The target is Fe2+ transport system protein A from Cyanobacteriota, possibly just one domain of it. The site spans several strands, a loop bearing a phenylalanine and a proline, and neighbouring helices with both nonpolar and charged side chains.

Target sequence: MFNKRFSVCSSSLNLLKTGEQGVVTRFRSSDETITKKLTAMGMTPGMKITLEQRFPSYIVKSGNMRLAFDELIARSIFVRITDG

Starting antibody Fv: VH: QVQLVESGGGVVRPGRSLRLSCAASGFTFSSHYMNWVRQAPGKGLEWVAYITTGGYRTYYRDSVKGRFTISRDDSKNTLYLQMNSLRTEDTAVYYCARDGFFSISGNPGAHGMDVWGLGTTVTVSS VL: DIVMTQSPLSLSVTPGEPASISCRSSQSLVNSAGDNYLDWYLQKPGHSPQLLIYLASNRYSGVPDRFSGSGSGTEYTLKISRVEAEDVGVYYCMQSRQRTLTFGQGTKLEIK

Predicted starting complex, target first:
């Protein structure tokens, strides 16, 4: 399930600070419904994202795509922080 | 039918405690941030507290921090407000309110409180 | 806390005439993407509040199109193009830009 590369220095999205960038490594595998929603909205592992907002919702940007999440969804997305 | 029903209000003396409940039905309660908003007699609306999905974060107006605790039980579709060390200025009708933001969106996820209960009255008097 | 100041605090309007309510915030309500975290509510006499406008300009489902919201930054306006008897009540703006949410003090709308 968790490949060796994705198990190193990954954090759930809700732990990023505003302005931080990362690469999506995986979704929380125990909730297939959340995974299907994220995929349908265009979020996939390997995607580069920037966290633009934490409140009142989590907002991420990737290229031209912008997605907003509630707290529960943000905890289901794992990222490797890449800047800084 | 989407509904919020508050209960647990009453008349108490300063320094005492009350626990408010808000029973939700007709929607997926666990998918919504939830609020308590109060209104003192003849006064305007005053936000009290806010809890996120999963219950992972809570926010309070400064005047109630340390005294009030918001919580949720998603298995019972119920929101709570534990009010300790009550003061006369806490006298109000307390509303339960659902935010309108839902799940994943291309929108900024900002919330309007789109469903409100009828309120429960809390009177704190010596 | 962000202070929300409404003007006027009371408004008396002839049926069929327009009405305009202003809301000013002590800090900007705009995020980095240009979204304005300002909502408008109506509380009719004897009722719970109801959402009218979210994100400054979006009408909530079922709200008549005579209601419109505009503004950005620190200044926002709710307009009613033709006031009807059912529009009486107290109008509130509210900001959700910060962790502590705050309402304006309310604007009472009455029919002449």

All structures and outcomes here come from computed predictions of the interface, with no affinity ever measured. Numbering runs sequentially along each chain. Antibody residues are marked VH or VL, and unmarked residues belong to the target. Each round mutates the parent, the best design so far.

What happens with VH G109S/H111F and VL S96G? VH His111 rests against Pro56, while VH Gly109 grazes Ser57 and Ala68, and VL Ser96 grazes Phe55 and Pro56. The set is predicted to diminish binding greatly. No reliable bound structure emerges to show which mutation is responsible.

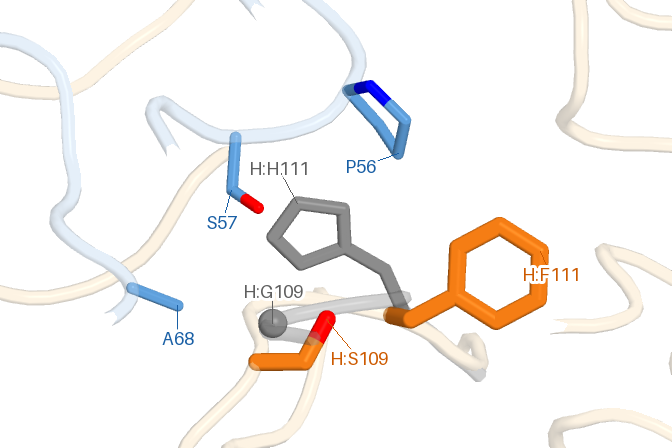
VH G109S/H111F overlaid on the parent's pose near Pro56, Ser57 and Ala68, with old side chains gray, new ones orange and target residues blue. These views use one predicted model apiece and draw its polar contacts as dashes; some don't hold up in repeat predictions, and the text doesn't count them.

How does VH S31N fare? The serine, in CDR-H1, only brushes Asp70. Asparagine is predicted to be deleterious. Its complex cannot be modelled confidently, and so faint an original contact does not explain the loss.

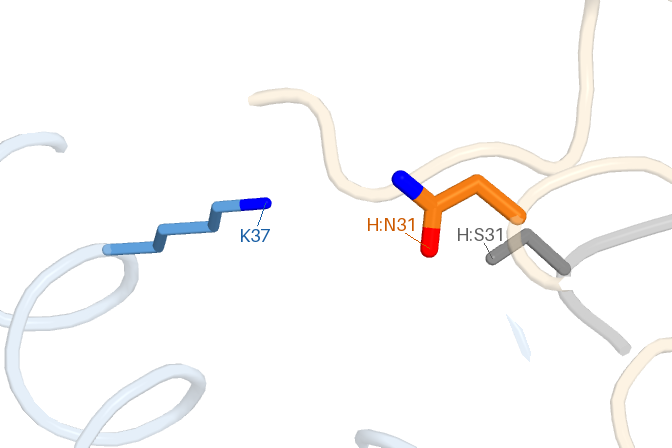
VH S31N beside Lys37.

What about VH R57Y/G109F with VL Y37H? VH Arg57 forms a salt bridge with Glu71, despite lying near Arg54 and Arg75. VH Gly109 skims Ser57 and Ala68, and VL Tyr37 hydrogen-bonds to Gln53 and leans on Pro56. Predicted binding falls sharply, with no dependable pose. Losing the salt bridge, crowding the glycine's space or shortening the tyrosine could each contribute.

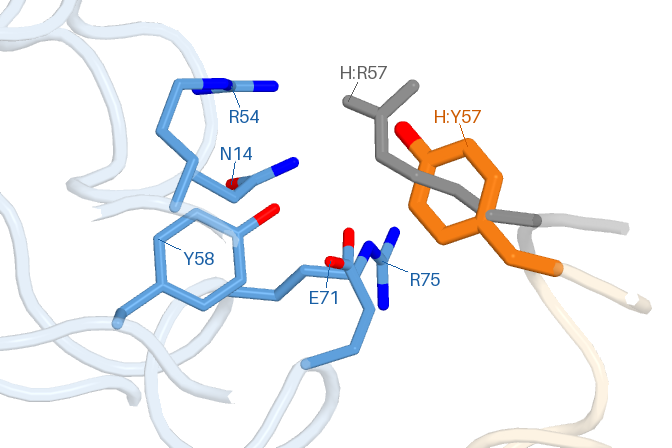
VH R57Y among Arg54, Glu71 and Arg75.

What does VH Y56R/S105E/P108L do? VH Tyr56 lies against Glu71 and Arg75, while the backbones of VH Ser105 and VH Pro108 hydrogen-bond to Ala68 and Ser57, respectively. The trio is predicted to be strongly deleterious. The pose is uncertain, but the new arginine may repel Arg75, and the other mutations may distort CDR-H3.

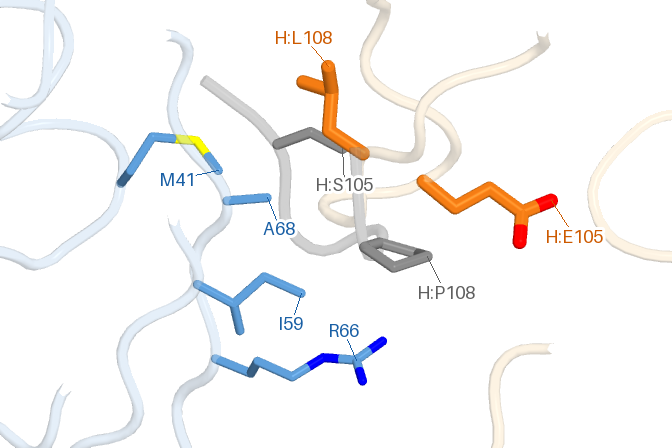
VH S105E/P108L on the parent's pose, with Met41, Ile59, Arg66 and Ala68.

And VH Y33F with VL Y37N? VH Tyr33 touches Asp70 and hydrogen-bonds to the Glu71 backbone; VL Tyr37 engages Gln53 and Pro56. The pair is predicted to diminish binding severely. No trustworthy complex results, possibly because both hydrogen-bonding hydroxyls are gone.

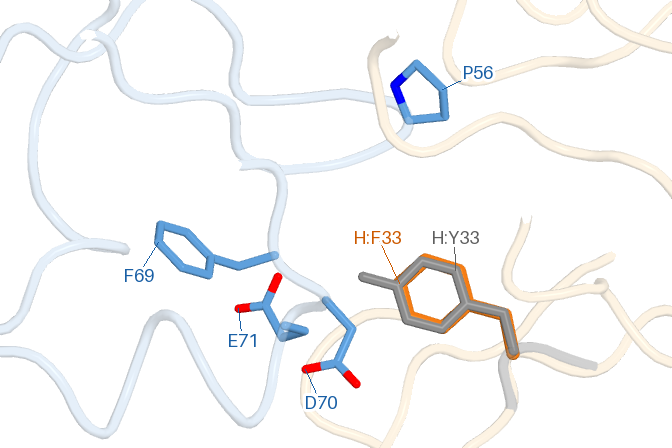
VH Y33F on the parent's pose, near Pro56, Asp70 and Glu71.

What comes of VL S96E/R99T? Both CDR-L3 residues lightly touch Phe55, and the serine also skims Pro56. A large loss of binding is predicted, and the pose is unresolved. A carboxylate may be poorly suited to this nonpolar patch.

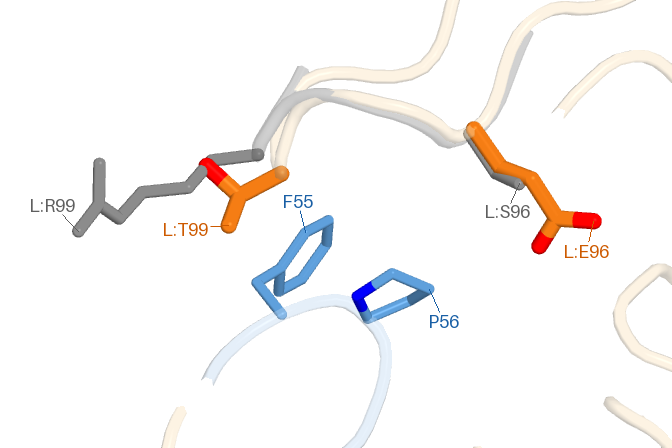
VL S96E/R99T on the parent's pose, beside Phe55 and Pro56.

How does CDR-H3 respond to VH S105D/G106P/P108L? The serine and proline make backbone hydrogen bonds to Ala68 and Ser57, and the glycine just reaches Met41 and Arg66. The combination is predicted to be highly deleterious. With no credible pose, altered loop geometry is only a guess, and no single mutation can be blamed.

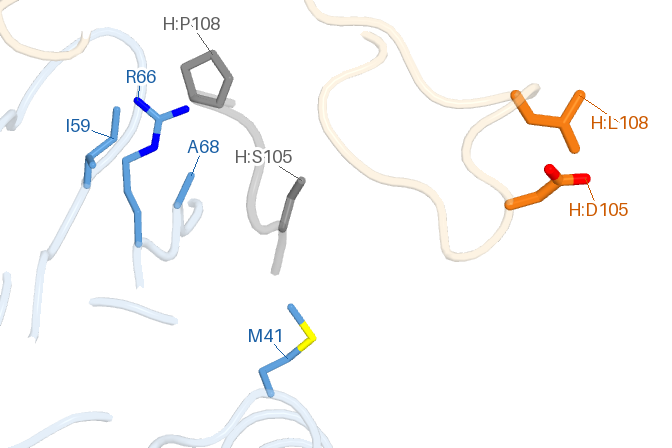
VH S105D/P108L on the parent's pose, near Met41, Arg66 and Ala68.

What does VL Y37I do alone? It replaces the tyrosine that bonds to Gln53 and covers Pro56. This is predicted to diminish binding greatly, leaving the docking uncertain. Isoleucine has neither ring nor hydroxyl, which suggests that hydrophobicity is not enough here.

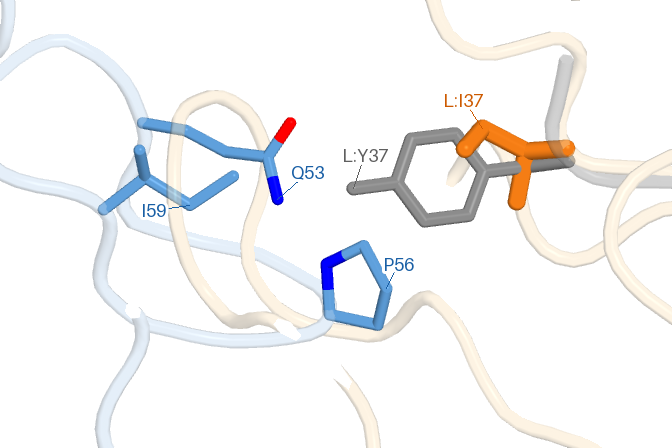
VL Y37I on the parent's pose, with Gln53, Pro56 and Ile59.

Where does VH T53K/S105M lead? VH Thr53 contacts Asp70 and hydrogen-bonds to the Leu72 backbone, while VH Ser105 pairs backbones with Ala68. Predicted binding drops steeply, and no convincing complex is found. Despite the acidic residues nearby, lysine may be too long for the threonine's niche, though the methionine could also be responsible.

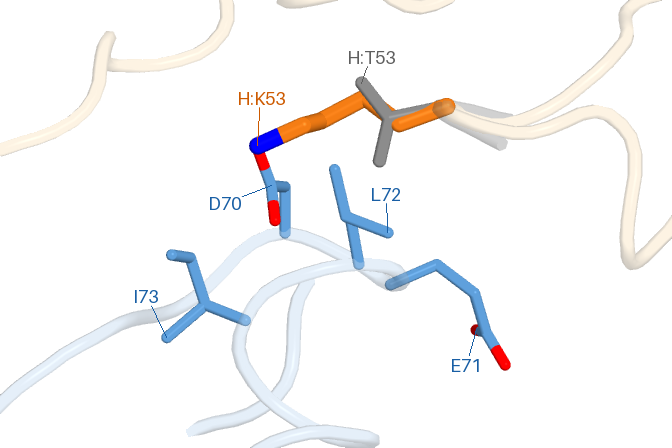
VH T53K on the parent's pose, beside Asp70, Glu71 and Leu72.

What about VH Y56N/P108F with VL R97V? VH Tyr56 meets Glu71 and Arg75, the VH Pro108 backbone bonds to Ser57, and VL Arg97 brushes Gln53 and Phe55. These mutations are predicted to be strongly deleterious, so the starting design remains the parent. New contacts cannot be assigned, but lost aromatic packing or a looser CDR-H3 is plausible.

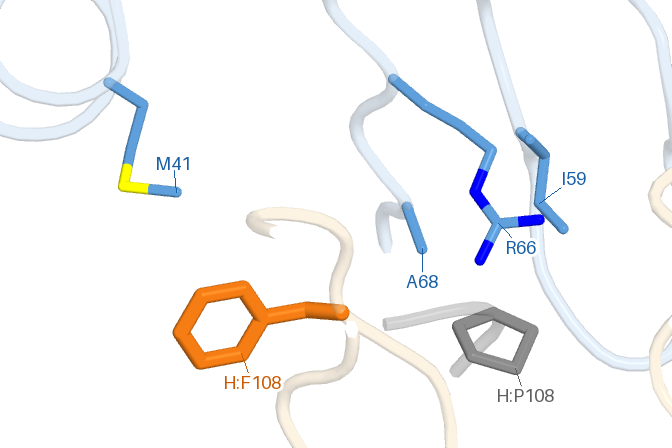
VH P108F on the parent's pose, near Met41, Ile59 and Arg66.

What is the effect of VH G106P/G112A? The first glycine grazes Met41 and Arg66; the second has no lasting target contact. The pair is predicted to boost binding and is carried forward. VH Pro106 settles against Met41, while VH Ala112 stays off the target. Elsewhere, VH Phe101 gains contact with Ser57, and VH Tyr56 with Leu72. VH Tyr33 shifts its hydrogen bond from the Glu71 backbone to that of Pro56, and VH Thr53 loses its bond to Leu72. Added nonpolar contact and a stiffer loop may both help. VH G106P also appears in the seventh round, so that loss probably involves its companions.

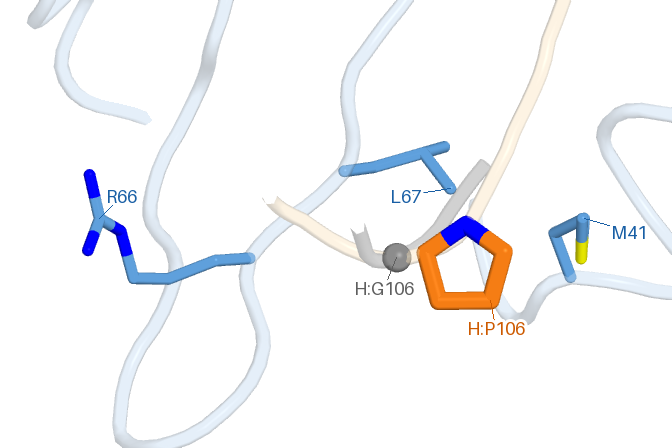
VH G106P with Met41, Arg66 and Leu67.

How does VH G109P fare? In this parent, the glycine only skims Ala68. Proline is predicted to be beneficial and joins the parent. Its ring nestles against Ile59 and Ala68 on the target's strands. It probably fills a small nonpolar space while restraining the backbone, which the serine and phenylalanine in earlier combinations may not do.

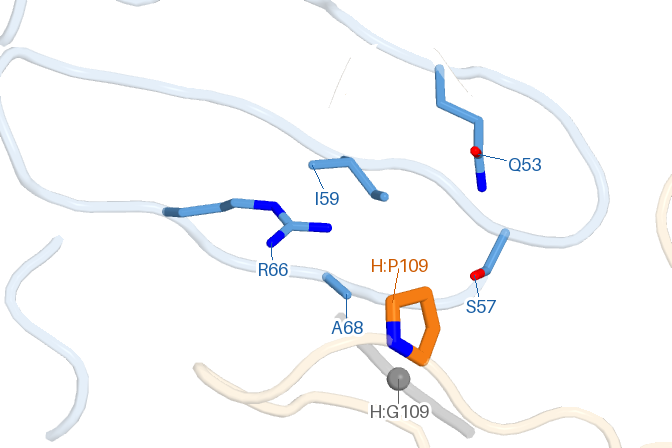
VH G109P among Ser57, Ile59 and Ala68.

What follows from VH Y50W/S103H/P108M? VH Tyr50 lies against Phe55, VH Ser103 pairs backbones with Asp70, and VH Pro108 now has no persistent contact. The set is predicted to diminish binding. The tryptophan still meets Phe55, the methionine stays off the target, and the histidine adds a hydrogen bond to Asp70 and packing against Asp70 and Ile73. Contacts with Glu71 grow, but VH Ile104 loses Leu67, VH Tyr56 loses Leu72, and VH Tyr33 loses its bond to Pro56. The local gains may come at the expense of overall fit.

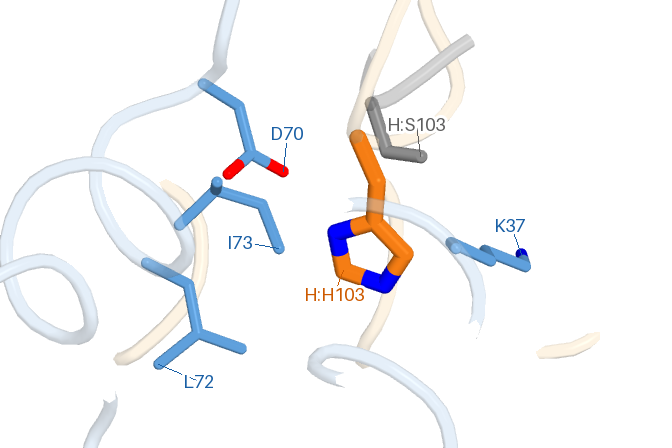
VH S103H near Lys37, Asp70 and Ile73.

And VL S96L? The serine makes glancing contact with Phe55 and Pro56. The mutation is predicted to be neutral, and the parent is kept. Leucine does press against Pro56, but this contact apparently adds little by itself.

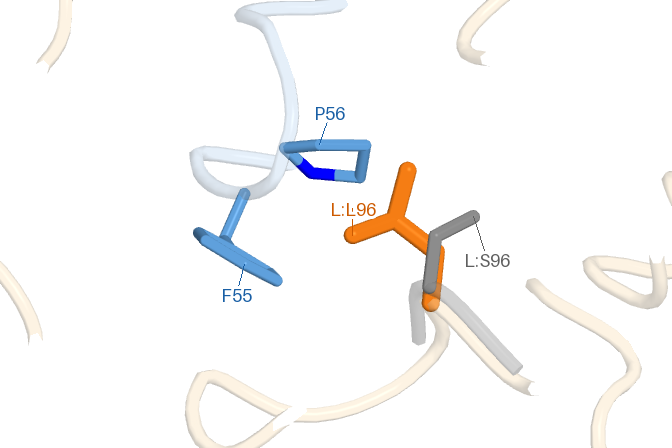
VL S96L beside Phe55 and Pro56.

What happens with VH H111F and VL R99E? The histidine touches Pro56 and hydrogen-bonds to Ser57, and the arginine now lies along Phe55. Together the mutations are predicted to diminish binding greatly. Both replacements keep the packing, and phenylalanine also touches Ser57, but it cannot supply the hydrogen bond. VH Pro109 trades Ile59 for Ser57, and VH Tyr33 loses its bond to Pro56. The missing hydrogen bonds, a negative charge beside Phe55, or both may account for the drop.

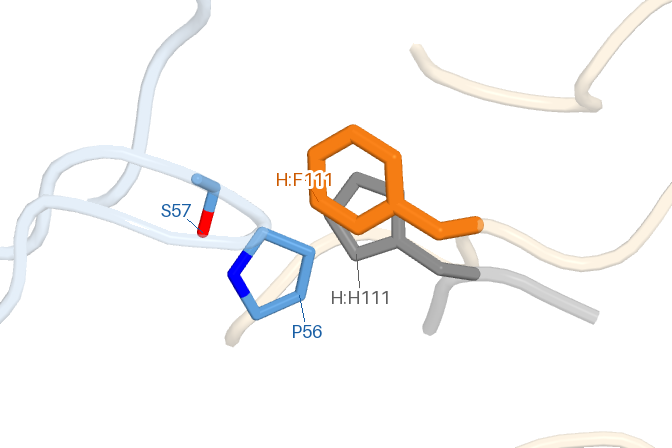
VH H111F with Pro56 and Ser57.

How about VH T53K/F101V with VL D35K? VH Thr53 now hydrogen-bonds to Asp70, VH Phe101 spans Ser57, Ala68 and Phe69, and VL Asp35 just reaches Ile59. This set is predicted to be severely deleterious. No reliable pose remains, but valine probably cannot cover the ring's footprint, and lysine may fit poorly beside Asp70.

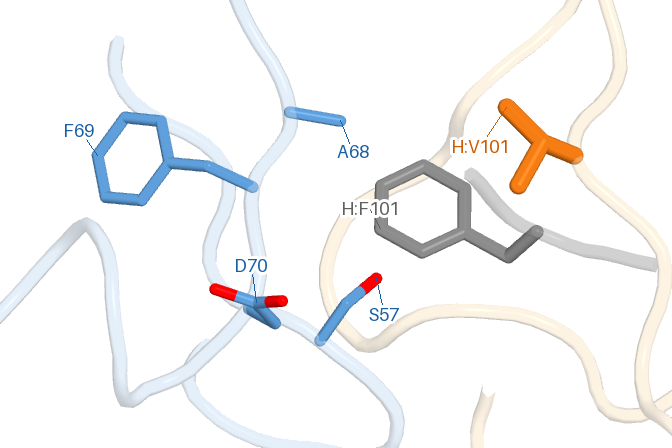
VH F101V on the parent's pose, near Ser57, Ala68 and Phe69.

What does VL S96L/R99M/T100P do? The serine grazes Phe55 and Pro56, the arginine rests on Phe55, and the threonine makes no stable contact. The trio is predicted to boost binding and becomes the parent. Leucine meets Pro56, methionine meets Phe55, and proline stays off the target. VH Tyr33 and VH Thr52 gain contacts with Glu71, while VH Tyr56 loses Leu72. Since leucine alone is predicted to be neutral, the gain seems to need at least one of its partners, perhaps through a more nonpolar surface or a firmer CDR-L3.

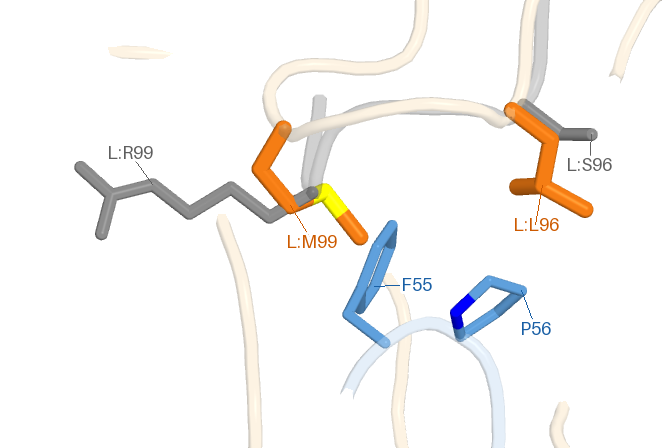
VL S96L/R99M beside Phe55 and Pro56.

The best design overall carries VH G106P/G109P/G112A and VL S96L/R99M/T100P, and is predicted to bind far better than the start.

Final sequence: VH: QVQLVESGGGVVRPGRSLRLSCAASGFTFSSHYMNWVRQAPGKGLEWVAYITTGGYRTYYRDSVKGRFTISRDDSKNTLYLQMNSLRTEDTAVYYCARDGFFSISPNPPAHAMDVWGLGTTVTVSS VL: DIVMTQSPLSLSVTPGEPASISCRSSQSLVNSAGDNYLDWYLQKPGHSPQLLIYLASNRYSGVPDRFSGSGSGTEYTLKISRVEAEDVGVYYCMQLRQMPLTFGQGTKLEIK

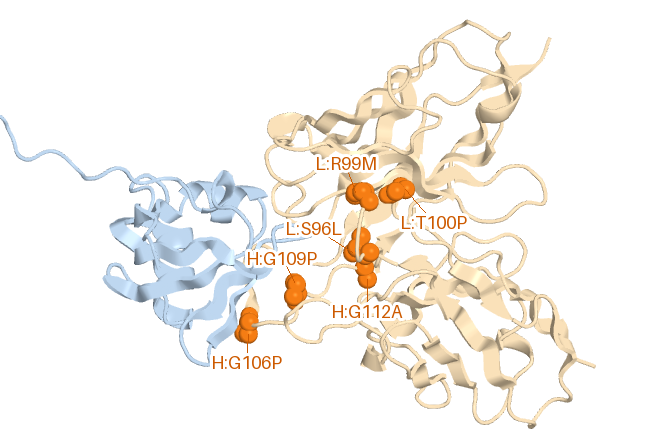
The final complex, with the target pale blue, the antibody pale orange and side chains that differ from the start as orange spheres.

What, then, does this target want from a binder? The predictions favor aromatic and nonpolar cover for its loop: VH Tyr50, VH Tyr59, VL Met99 and VL Leu101 around Phe55, and VL Leu96 on Pro56. Beside Pro56 they favor rings that can also hydrogen-bond, namely VL Tyr37 to Gln53 and VH His111 to Ser57.

In CDR-H3, they favor backbone pairing from VH Ser103, VH Ser105 and VH Asn107 to Asp70, Ala68 and Arg66, respectively. Large hydrophobic side chains flank this pairing, with VH Phe101 over Ala68 and Phe69, and VH Ile104 against Leu38, Met41 and Ile73. Compact prolines suit VH positions 106 and 109. Around Asp70 and Glu71, the modelled interface keeps the hydroxyls of VH Tyr33 and VH Thr53, the ring of VH Tyr56 and the charge of VH Arg57.

The clearest mutations to avoid are VL Y37I and VH S31N, each predicted to be deleterious alone. With less certainty, because they appear only in combinations, the predictions also disfavor acidic residues facing Phe55 and Pro56, lysine at VH position 53, phenylalanine at VH position 111, and replacing VH Ser105 or VH Pro108.